# Nanobody mutations against a YlxR domain-containing protein

The target is a YlxR domain-containing protein from the Terrabacteria group.

Target sequence: MKHVPLRMCVACRKRRPKGELLRVVLTEGGFLLDPTGKLPGRGAYVCPDNPDCWTEKKLRRFAGGRAKALSEALMAHLGGKDGQNTHLPAG

Starting nanobody, numbered sequentially along the chain: EVQLVESGGGLVQPGGSLRLSCTASGMISSSDLMGWYRQAPGNQRELAATIMGNGNTLYADSVKGRFTISRDKNTVYLQMNSLKPEDTAVYYCHLGLYKIKSPSPEYWGQGTQVTVSS

Folding the sequences together gives this model.
């Protein structure tokens, strides 16, 4: 039987297969979205398919003062987009 | 389908500089990662530097202060200053794409040799 590594989403706290989650790496002044999981450093995982997991409130425990910026990035890049599409307009 | 076209490698003396570039053909978003990994003979491939479209960067400790990554849409540049023999490696352009509800694909360039030697 295959063993699939599980990780917990920091927002909703559900455990899911690692490959179903988006890894986020906090840096000194920001964050990186890490879709491949290869970046070094301390990372956390977020559901990429549940908008309820991208709210500032749910991200605050993990991201602290960066929660608002992270929420905005997740909503902009995951909300309604599929794949390599051009990012959508602020205008 | 994304393809990566790399350039800029070569042979330099210690203390020299090189500038790598890599252009992705196809559609990428500002949230995707573009960057450079490097592999010396006998070693595993390791991150050198990466940048997200919003300008956020991450550098390996071994290159901080000497390498600068920058990005203009589909093109990423790595300015390598104060090069050392230990920087000798094949440098691979890397693109990590963002996909909902499918495995997030990644793409690699063919690699460009950087050799730092007297």
């Amino acid at each position: 039987m295959k063993h699939v590594p599980l990780r917990m989403c920091v927002a909703c706290r559900k455990r899911r297969p690692k490959g179903e989650l988006l890894r986020v790496v906090l840096t000194e002044g920001g964050f990186l979205l890490d879709p491949t999981g290869k970046l070094p450093g301390r990372g956390a995982y977020v559901c990429p398919d549940n908008p309820d997991c991208w709210t500032e409130k749910k991200l605050r425990r993990f991201a602290g003062g960066r929660a608002k910026a992270l929420s905005e990035a997740l909503m902009a890049h995951l909300g309604g987009k599929d794949g390599q599409n051009t990012h959508l307009p602020a205008g | 389908e994304v393809q990566l076209v790399e350039s800029g490698g070569g042979l330099v003396q210690p203390g020299g500089s090189l500038r790598l570039s890599c252009t992705a053909s196809g559609m990428i978003s500002s949230s995707d990662l573009m960057g450079w990994y490097r592999q010396a003979p006998g070693n595993q491939r390791e991150l050198a530097a990466t940048i997200m479209g919003n300008g956020n960067t991450l550098y390996a400790d071994s290159v901080k202060g000497r390498f600068t990554i920058s990005r203009d849409k589909n093109t990423v540049y790595l300015q390598m200053n104060s090069l050392k023999p230990e920087d000798t490696a094949v440098y691979y352009c890397h693109l990590g794409l963002y996909k909902i509800k499918s495995p997030s694909p990644e793409y690699w360039g063919q690699g460009t040799q950087v050799t730092v030697s007297s």

All structures and binding outcomes here are computed, and none has been checked by experiment.

## Trial 1

Do the binder mutations Ile28 to Tyr, Leu58 to Ile and Lys101 to Thr together gain predicted affinity?

Prediction: No, they reduce it greatly, and the starting design remains the running best. The variant has no reliable pose. Binder Leu58, in CDR2, normally packs against target Leu32, Leu39 and Pro40, while Ile28 and Lys101 contribute little contact. Isoleucine branches closer to the backbone and may fit that hydrophobic patch poorly, but no mutation is isolated.

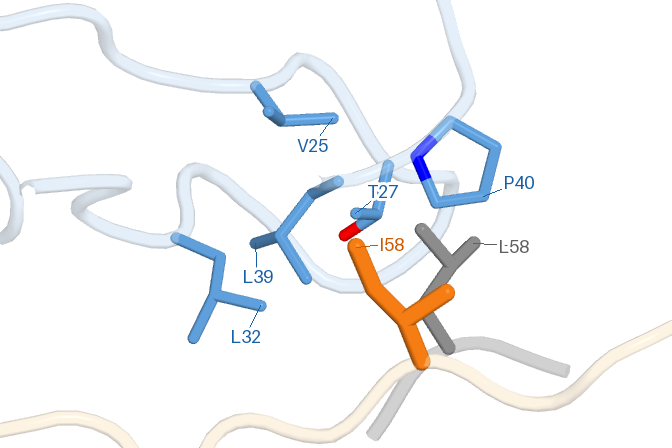
Leu58 to Ile near target Leu32, Leu39 and Pro40, with the old side chain gray, the new one orange and target residues blue. Each close-up shows one of several predicted models, with close polar atoms joined by dashes; a bond that most other predictions lack is treated as absent in the text.

## Trial 2

True or false: do Leu33 to Gly and Leu58 to Lys leave predicted binding close to the running best?

Prediction: False; binding deteriorates sharply, and no dependable pose emerges. Binder Leu33, in CDR1, rests on target Pro35 and Leu39, adjoining the patch under binder Leu58. Glycine removes one hydrophobic side chain and lysine replaces the other with a charge, so either could undermine the packing.

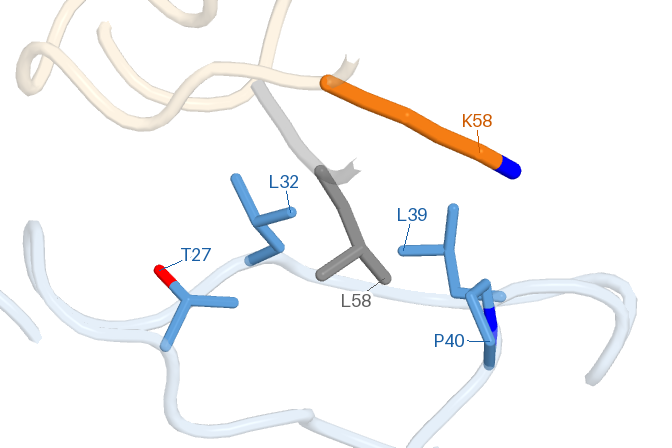
Leu58 to Lys beside target Thr27, Leu32, Leu39 and Pro40.

## Trial 3

Does predicted binding rise after Ser31 to Tyr and Gly96 to Ala?

Prediction: Yes, it rises, and both mutations enter the running best. In CDR1, Ser31 meets only target His77, whereas tyrosine covers Ala73, Ala76 and His77 on the target's helix and Leu33 on a strand. Binder position 96, in CDR3, grazes target Pro35 and Thr36 either way.

Elsewhere, binder Leu33, Met52 and Leu58 add packing on target Leu32, Phe31 and Thr27 respectively, while binder Glu106 stops packing on target Lys38. A broad ring suits a surface lined with small alanines, making tyrosine the likelier contributor, though it is not tested alone.

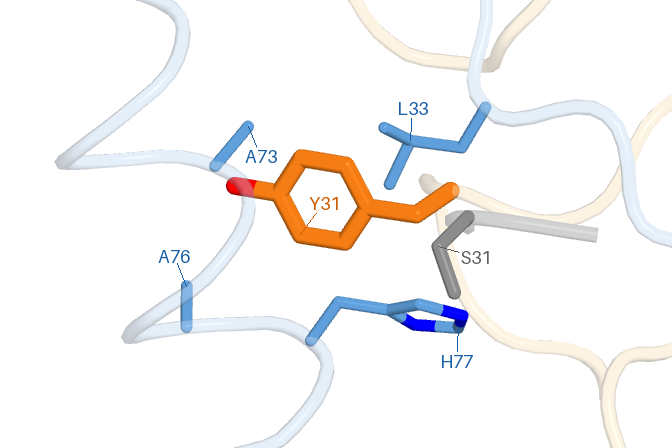
Ser31 to Tyr with target Leu33, Ala73, Ala76 and His77.

## Trial 4

Is predicted binding lost with Ile100 to Lys?

Prediction: No, it is gained, and Lys100 is carried forward. In the running best, this CDR3 isoleucine only brushes target Pro48, and lysine makes no lasting contact. The contacts do not explain the gain, although an exposed position generally suits a charged side chain better than a hydrophobic one.

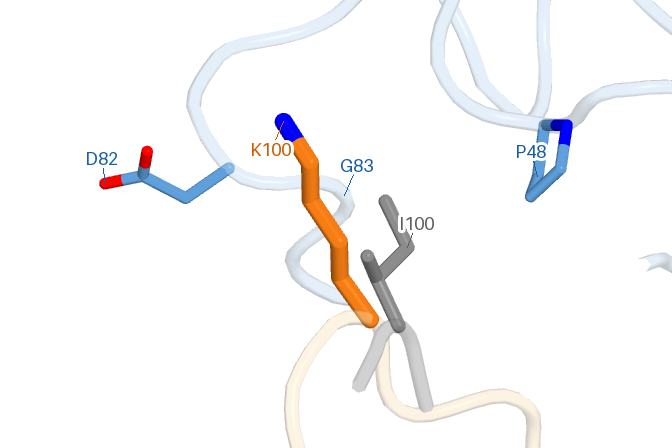
Ile100 to Lys near target Pro48, Asp82 and Gly83.

## Trial 5

Are Ser29 to Gln, Tyr31 to Phe and Tyr98 to Phe expected to gain affinity together?

Prediction: No, they reduce it. Binder Phe31 keeps target His77 but loses Leu33, Ala73 and Ala76, and Gln29 gives up serine's faint contacts. In CDR3, Phe98 packs on target Leu22, Pro35 and Leu78 just as tyrosine does. The shrunken footprint at position 31 hints that its hydroxyl helps seat the ring, but the other mutations may share responsibility.

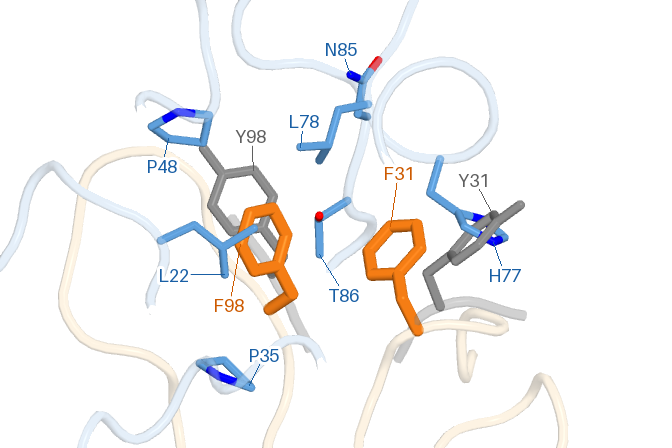
Tyr98 to Phe and Tyr31 to Phe with target Leu22, Pro35, His77 and Leu78.

## Trial 6

True or false: do Tyr98 to Trp, Lys99 to Thr and Ser104 to Gly change predicted binding very little?

Prediction: False; binding improves, and all three join the running best. Binder Trp98 keeps target Leu22 and Pro35, releases Leu78 and adds Leu33, Asp34 and His77, so its larger ring spans strand, loop and helix. Binder position 99 has no steady contact before or after, and Gly104 loses serine's packing on target Pro35.

Binder Pro103 now packs on that proline, while binder Lys101 lies against target Leu78 and hydrogen-bonds to its backbone. The gain may come from this rearrangement of CDR3 as a whole.

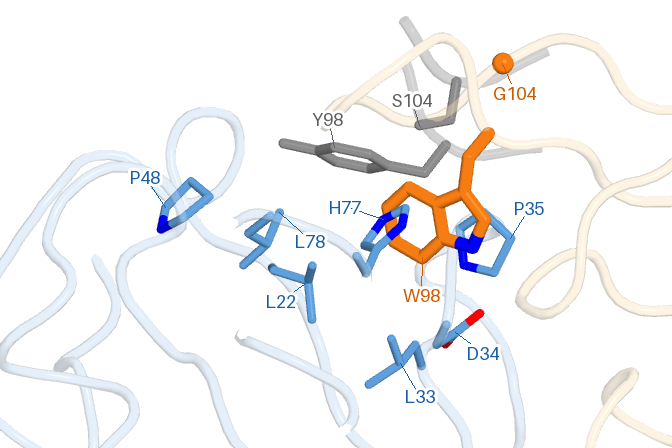
Tyr98 to Trp and Ser104 to Gly near target Leu22, Leu33, Asp34, Pro35 and His77.

## Trial 7

Do Ile28 to Val and Ser29 to Asn raise predicted binding?

Prediction: No, it stays about flat, and neither is kept. In CDR1, the shorter Val28 loses isoleucine's packing on target Leu88. Binder Ser29 only skims target Thr86 and Leu88, whereas asparagine packs on target Asn85 and hydrogen-bonds to it. The changes may offset each other, or both may matter little.

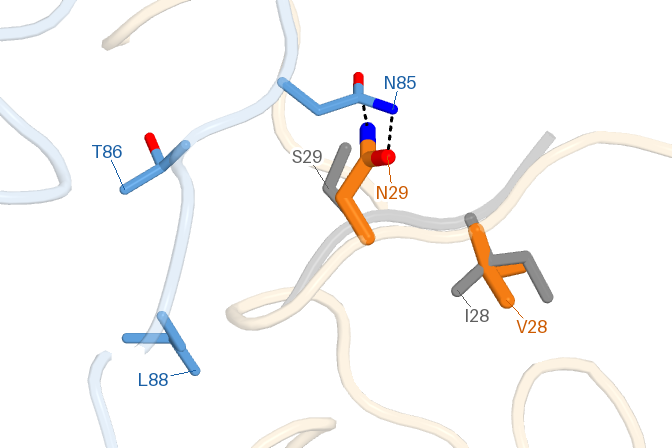
Ser29 to Asn and Ile28 to Val beside target Asn85, Thr86 and Leu88.

## Trial 8

Is predicted binding lost with Leu33 to Val and Met52 to Val?

Prediction: Yes, it declines steeply, leaving no trustworthy pose. In the running best, binder Leu33 sits on target Pro35, and Met52 in CDR2 lies along the target strand at Phe31, Leu32 and Leu33. Valine is still hydrophobic but is shorter and branches early, suggesting that reach or shape matters at one or both positions.

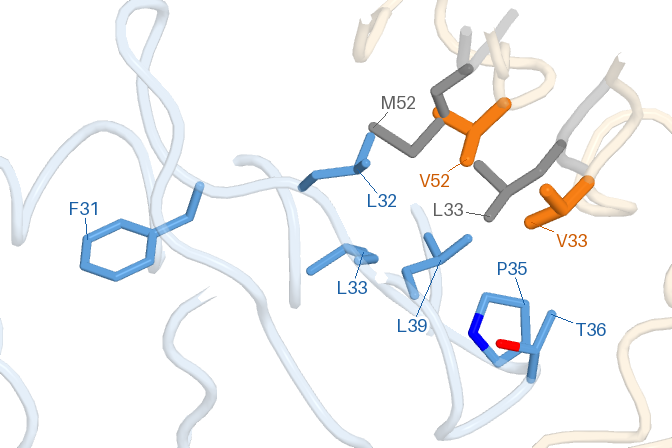
Met52 to Val and Leu33 to Val with target Phe31, Leu32, Leu33 and Pro35.

## Trial 9

Is Asn56 to Asp a predicted gain-of-affinity mutation?

Prediction: No, it reduces affinity greatly. Like asparagine, the CDR2 aspartate hydrogen-bonds to the backbone of target Phe31, and it also packs on target Gly30 and Phe31. However, binder Leu58 leaves target Thr27 and binder Lys101 loses its hold on target Leu78, although Gly104 gains a backbone bond with target Pro35. A negative charge may be costly against this largely nonpolar strand, even with the hydrogen bond present.

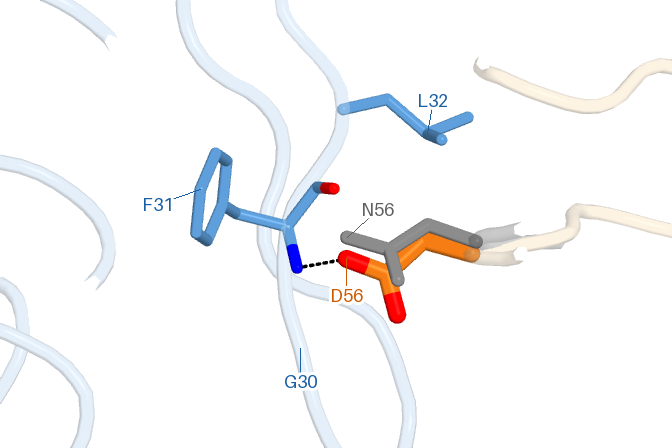
Asn56 to Asp against target Gly30, Phe31 and Leu32.

## Trial 10

True or false: do Asn56 to Gly and Leu97 to Ile leave predicted binding little changed?

Prediction: False; binding deteriorates severely. Glycine has no side chain to bond with the backbone of target Phe31, and binder position 97 only grazes target Pro35 either way. The pose shifts: binder Thr50 gains target Leu39, but binder Lys101 and Pro103 lose target Leu78 and Pro35. Alongside trial 9, this suggests a need for a neutral hydrogen-bonding group at position 56, though Ile97 may contribute.

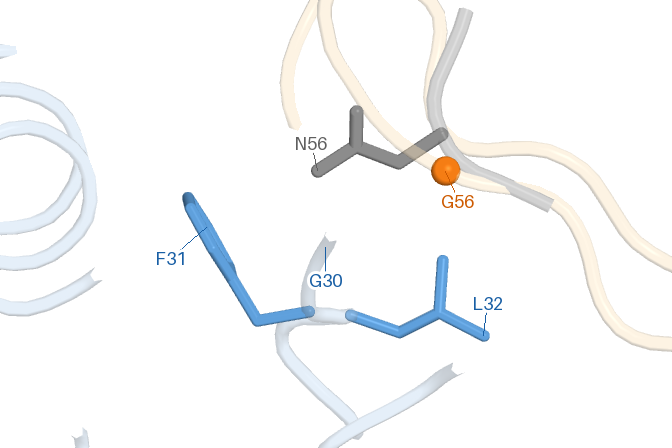
Asn56 to Gly next to target Gly30, Phe31 and Leu32.

## Trial 11

Does predicted binding rise after Trp98 to Tyr?

Prediction: No, it falls. Tyrosine retains target Leu22, Pro35 and His77, and adds Leu78 and a backbone hydrogen bond to Asn85, but gives up Leu33 and Asp34. Binder Ser102 and Gly104 form new backbone bonds, while Lys101 and Pro103 lose their target contacts. Tryptophan appears to support a better CDR3 arrangement than tyrosine, despite these added hydrogen bonds.

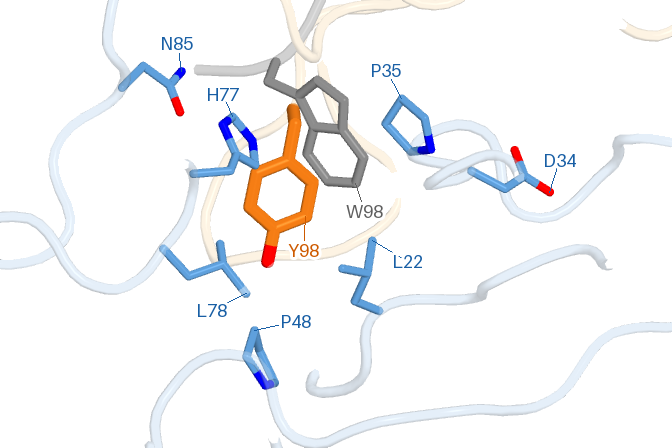
Trp98 to Tyr among target Leu22, Asp34, Pro35, His77, Leu78 and Asn85.

## Trial 12

Is predicted binding lost with Ile28 to Met, Ser29 to Leu and Ser30 to Asn?

Prediction: Yes, it declines. Binder Met28 preserves the packing on target Leu88, while Leu29 packs on target Asn85 and Asn30 brushes it, replacing the serines' light contacts. The pose shifts and gains some contacts, but binder Tyr31 loses target Ala76, Trp98 loses target Asp34, and Lys101 loses its hydrogen bond. Extra bulk at this CDR1 edge may displace the central contacts.

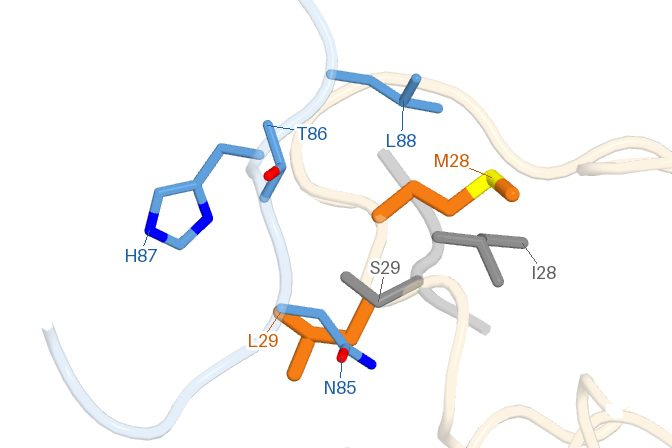
Ile28 to Met and Ser29 to Leu along target Asn85, Thr86, His87 and Leu88.

## Trial 13

Is Leu97 to Ser expected to gain affinity?

Prediction: No, affinity is essentially unchanged, and Leu97 stays. Either side chain makes only glancing contact with target Pro35, and neighboring binder Ala96 now packs on that proline. Position 97 apparently does not need a large hydrophobic group.

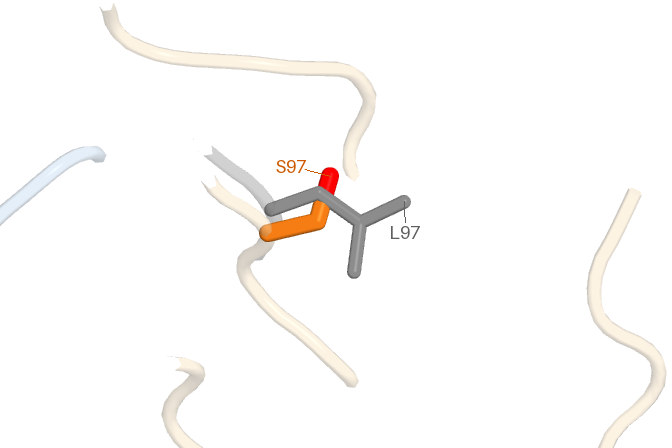
Leu97 to Ser, with no target residue close enough to be drawn.

## Trial 14

True or false: do His94 to Gly, Trp98 to Val and Pro103 to Met have little effect on predicted binding?

Prediction: False; binding deteriorates greatly, and the pose is too uncertain to read. Binder His94 is only lightly in touch with target Thr36, but Trp98 and Pro103 both pack on target Pro35. Replacing a broad ring and a rigid proline together could unsettle CDR3, though the cause cannot be assigned to one mutation.

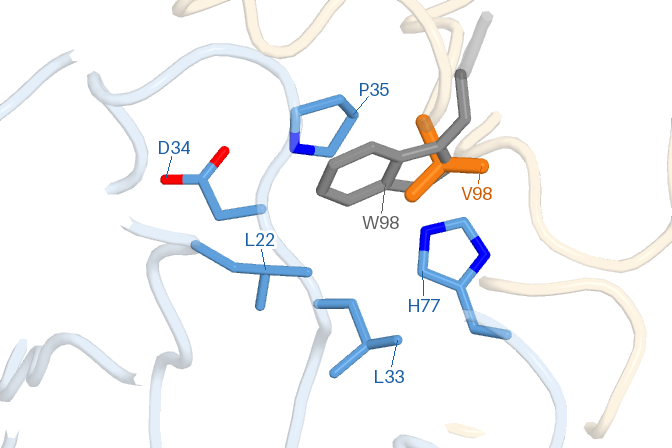
Trp98 to Val, laid onto the earlier design's pose, with target Leu22, Leu33, Asp34, Pro35 and His77.

## Trial 15

Does Ser29 to Leu raise predicted binding?

Prediction: No, it falls a long way. Leucine merely trades faint contacts with target Thr86 and Leu88 for one with His87, yet the pose shifts. Binder Trp98 exchanges target Leu33 and Asp34 for Leu78, and Lys101 loses its hydrogen bond, while Gly104 gains one. A hydrophobic residue seems ill suited to this exposed edge, though the contacts do not explain why the loss is milder in trial 12.

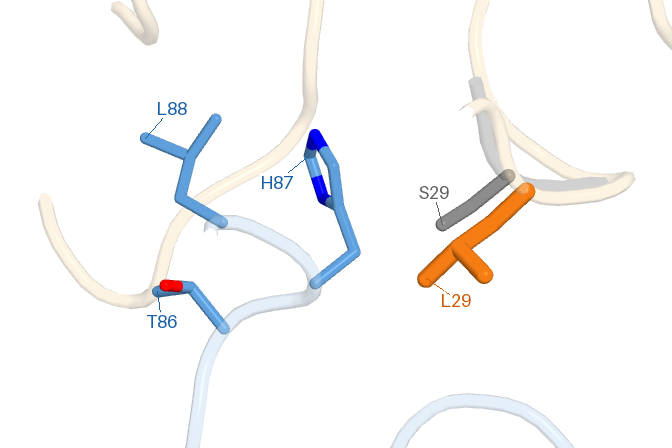
Ser29 to Leu near target Thr86, His87 and Leu88.

## Trial 16

Is predicted binding lost with Trp98 to Thr?

Prediction: No, it is roughly preserved, and the running best keeps Trp98. Threonine gives up target Asp34 and Pro35 but still packs on Leu22, Leu33 and His77, and adds a backbone hydrogen bond to His77.

In the shifted pose, binder Ser29 also bonds to target His77, and binder Thr50 and Ala96 pack on target Leu39 and Pro35. These gains may offset further losses, between binder Tyr31 and target Leu33 and between binder Lys101 and target Leu78. Size alone therefore does not seem to decide what fits position 98.

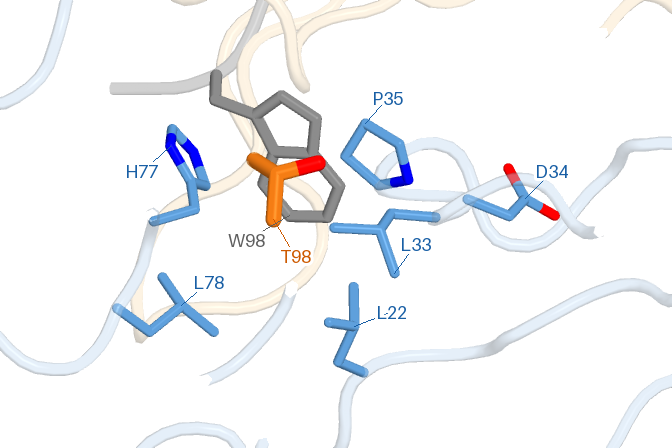
Trp98 to Thr with target Leu22, Leu33, Asp34, Pro35, His77 and Leu78.

## Trial 17

Do Leu33 to Met and Glu106 to Ile together gain predicted affinity?

Prediction: No, they reduce it heavily, and the nanobody docks differently. Binder position 33 moves from target Pro35 to Asp49 and Trp54. Binder Glu106 packs on target Thr36, whereas isoleucine only skims target Asn50. Either the loss of leucine's shape or the loss of glutamate's polarity could disfavor the previous pose.

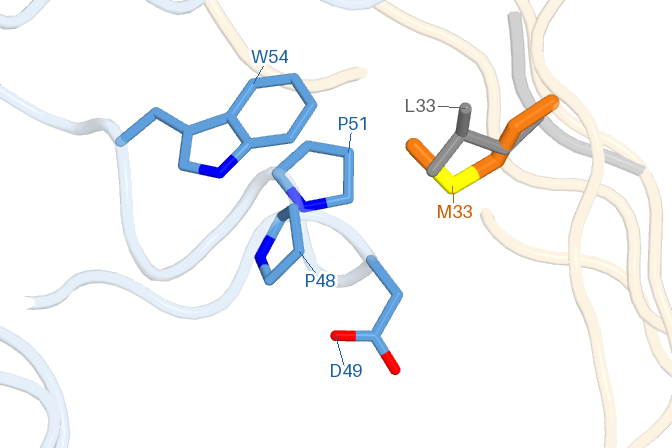
Leu33 to Met near target Asp49 and Trp54, with the old binder laid onto the new pose.

## Trial 18

True or false: do Tyr31 to Ser and Trp98 to Tyr change predicted binding very little?

Prediction: False; binding deteriorates. Binder Ser31 holds only target His77. Binder Tyr98 loses target Leu22 and Asp34, though it bonds to the backbone of target Leu33. The pose shifts, adding contacts from binder Thr50 and Ser102 but removing those of Leu58 with target Thr27 and Lys101 with target Leu78. Since Tyr98 alone already lowers predicted binding, the share due to Ser31 is unclear.

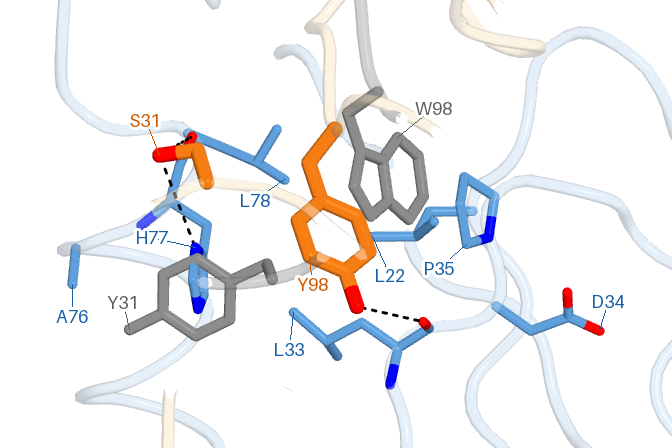
Trp98 to Tyr and Tyr31 to Ser near target Leu33, Pro35, Ala76 and His77.

## The overall best design

The design from trial 6 is the overall best, with a confidently modelled interface and far better predicted binding than the start. It carries Ser31 to Tyr, Gly96 to Ala, Tyr98 to Trp, Lys99 to Thr, Ile100 to Lys and Ser104 to Gly.

Final sequence: EVQLVESGGGLVQPGGSLRLSCTASGMISSYDLMGWYRQAPGNQRELAATIMGNGNTLYADSVKGRFTISRDKNTVYLQMNSLKPEDTAVYYCHLALWTKKSPGPEYWGQGTQVTVSS

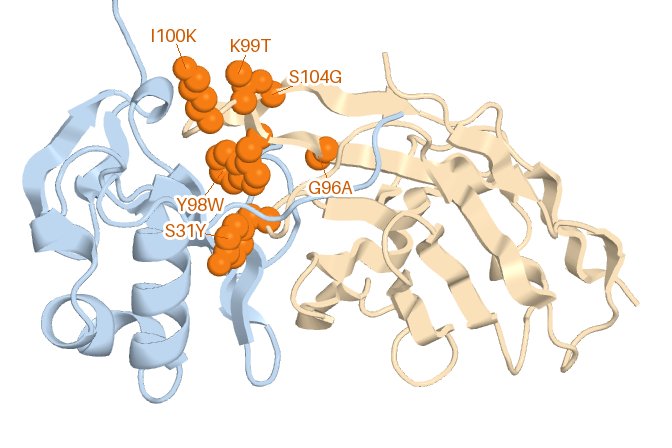
The final complex, with the target pale blue, the binder pale orange and side chains that differ from the start as orange spheres.

## What does this target want from a binder?

The predictions favor broad, mostly hydrophobic coverage of the target from Phe31 to Pro40 and of its helix around His77. Binder Tyr31 covers the helix, and Trp98 bridges from there to target Pro35. Threonine does about as well at position 98, while tyrosine does worse. Binder Pro103 and Lys101 extend the CDR3 contact across target Pro35 and Leu78.

They also favor keeping binder Leu33, Met52 and Leu58 as long hydrophobic side chains of just these shapes: every variant changing them fares far worse, though always with several mutations at once. Binder position 56 does best as neutral asparagine, bonded to the backbone of target Phe31. At the edges, lysine is preferred to isoleucine at binder position 100, position 29 suits small polar residues, and position 97 tolerates serine.

The models argue against aspartate at binder position 56, leucine at 29, and shortening or charging the central hydrophobic residues. A new hydrogen bond is no guarantee of better predicted binding when it comes at the cost of established packing.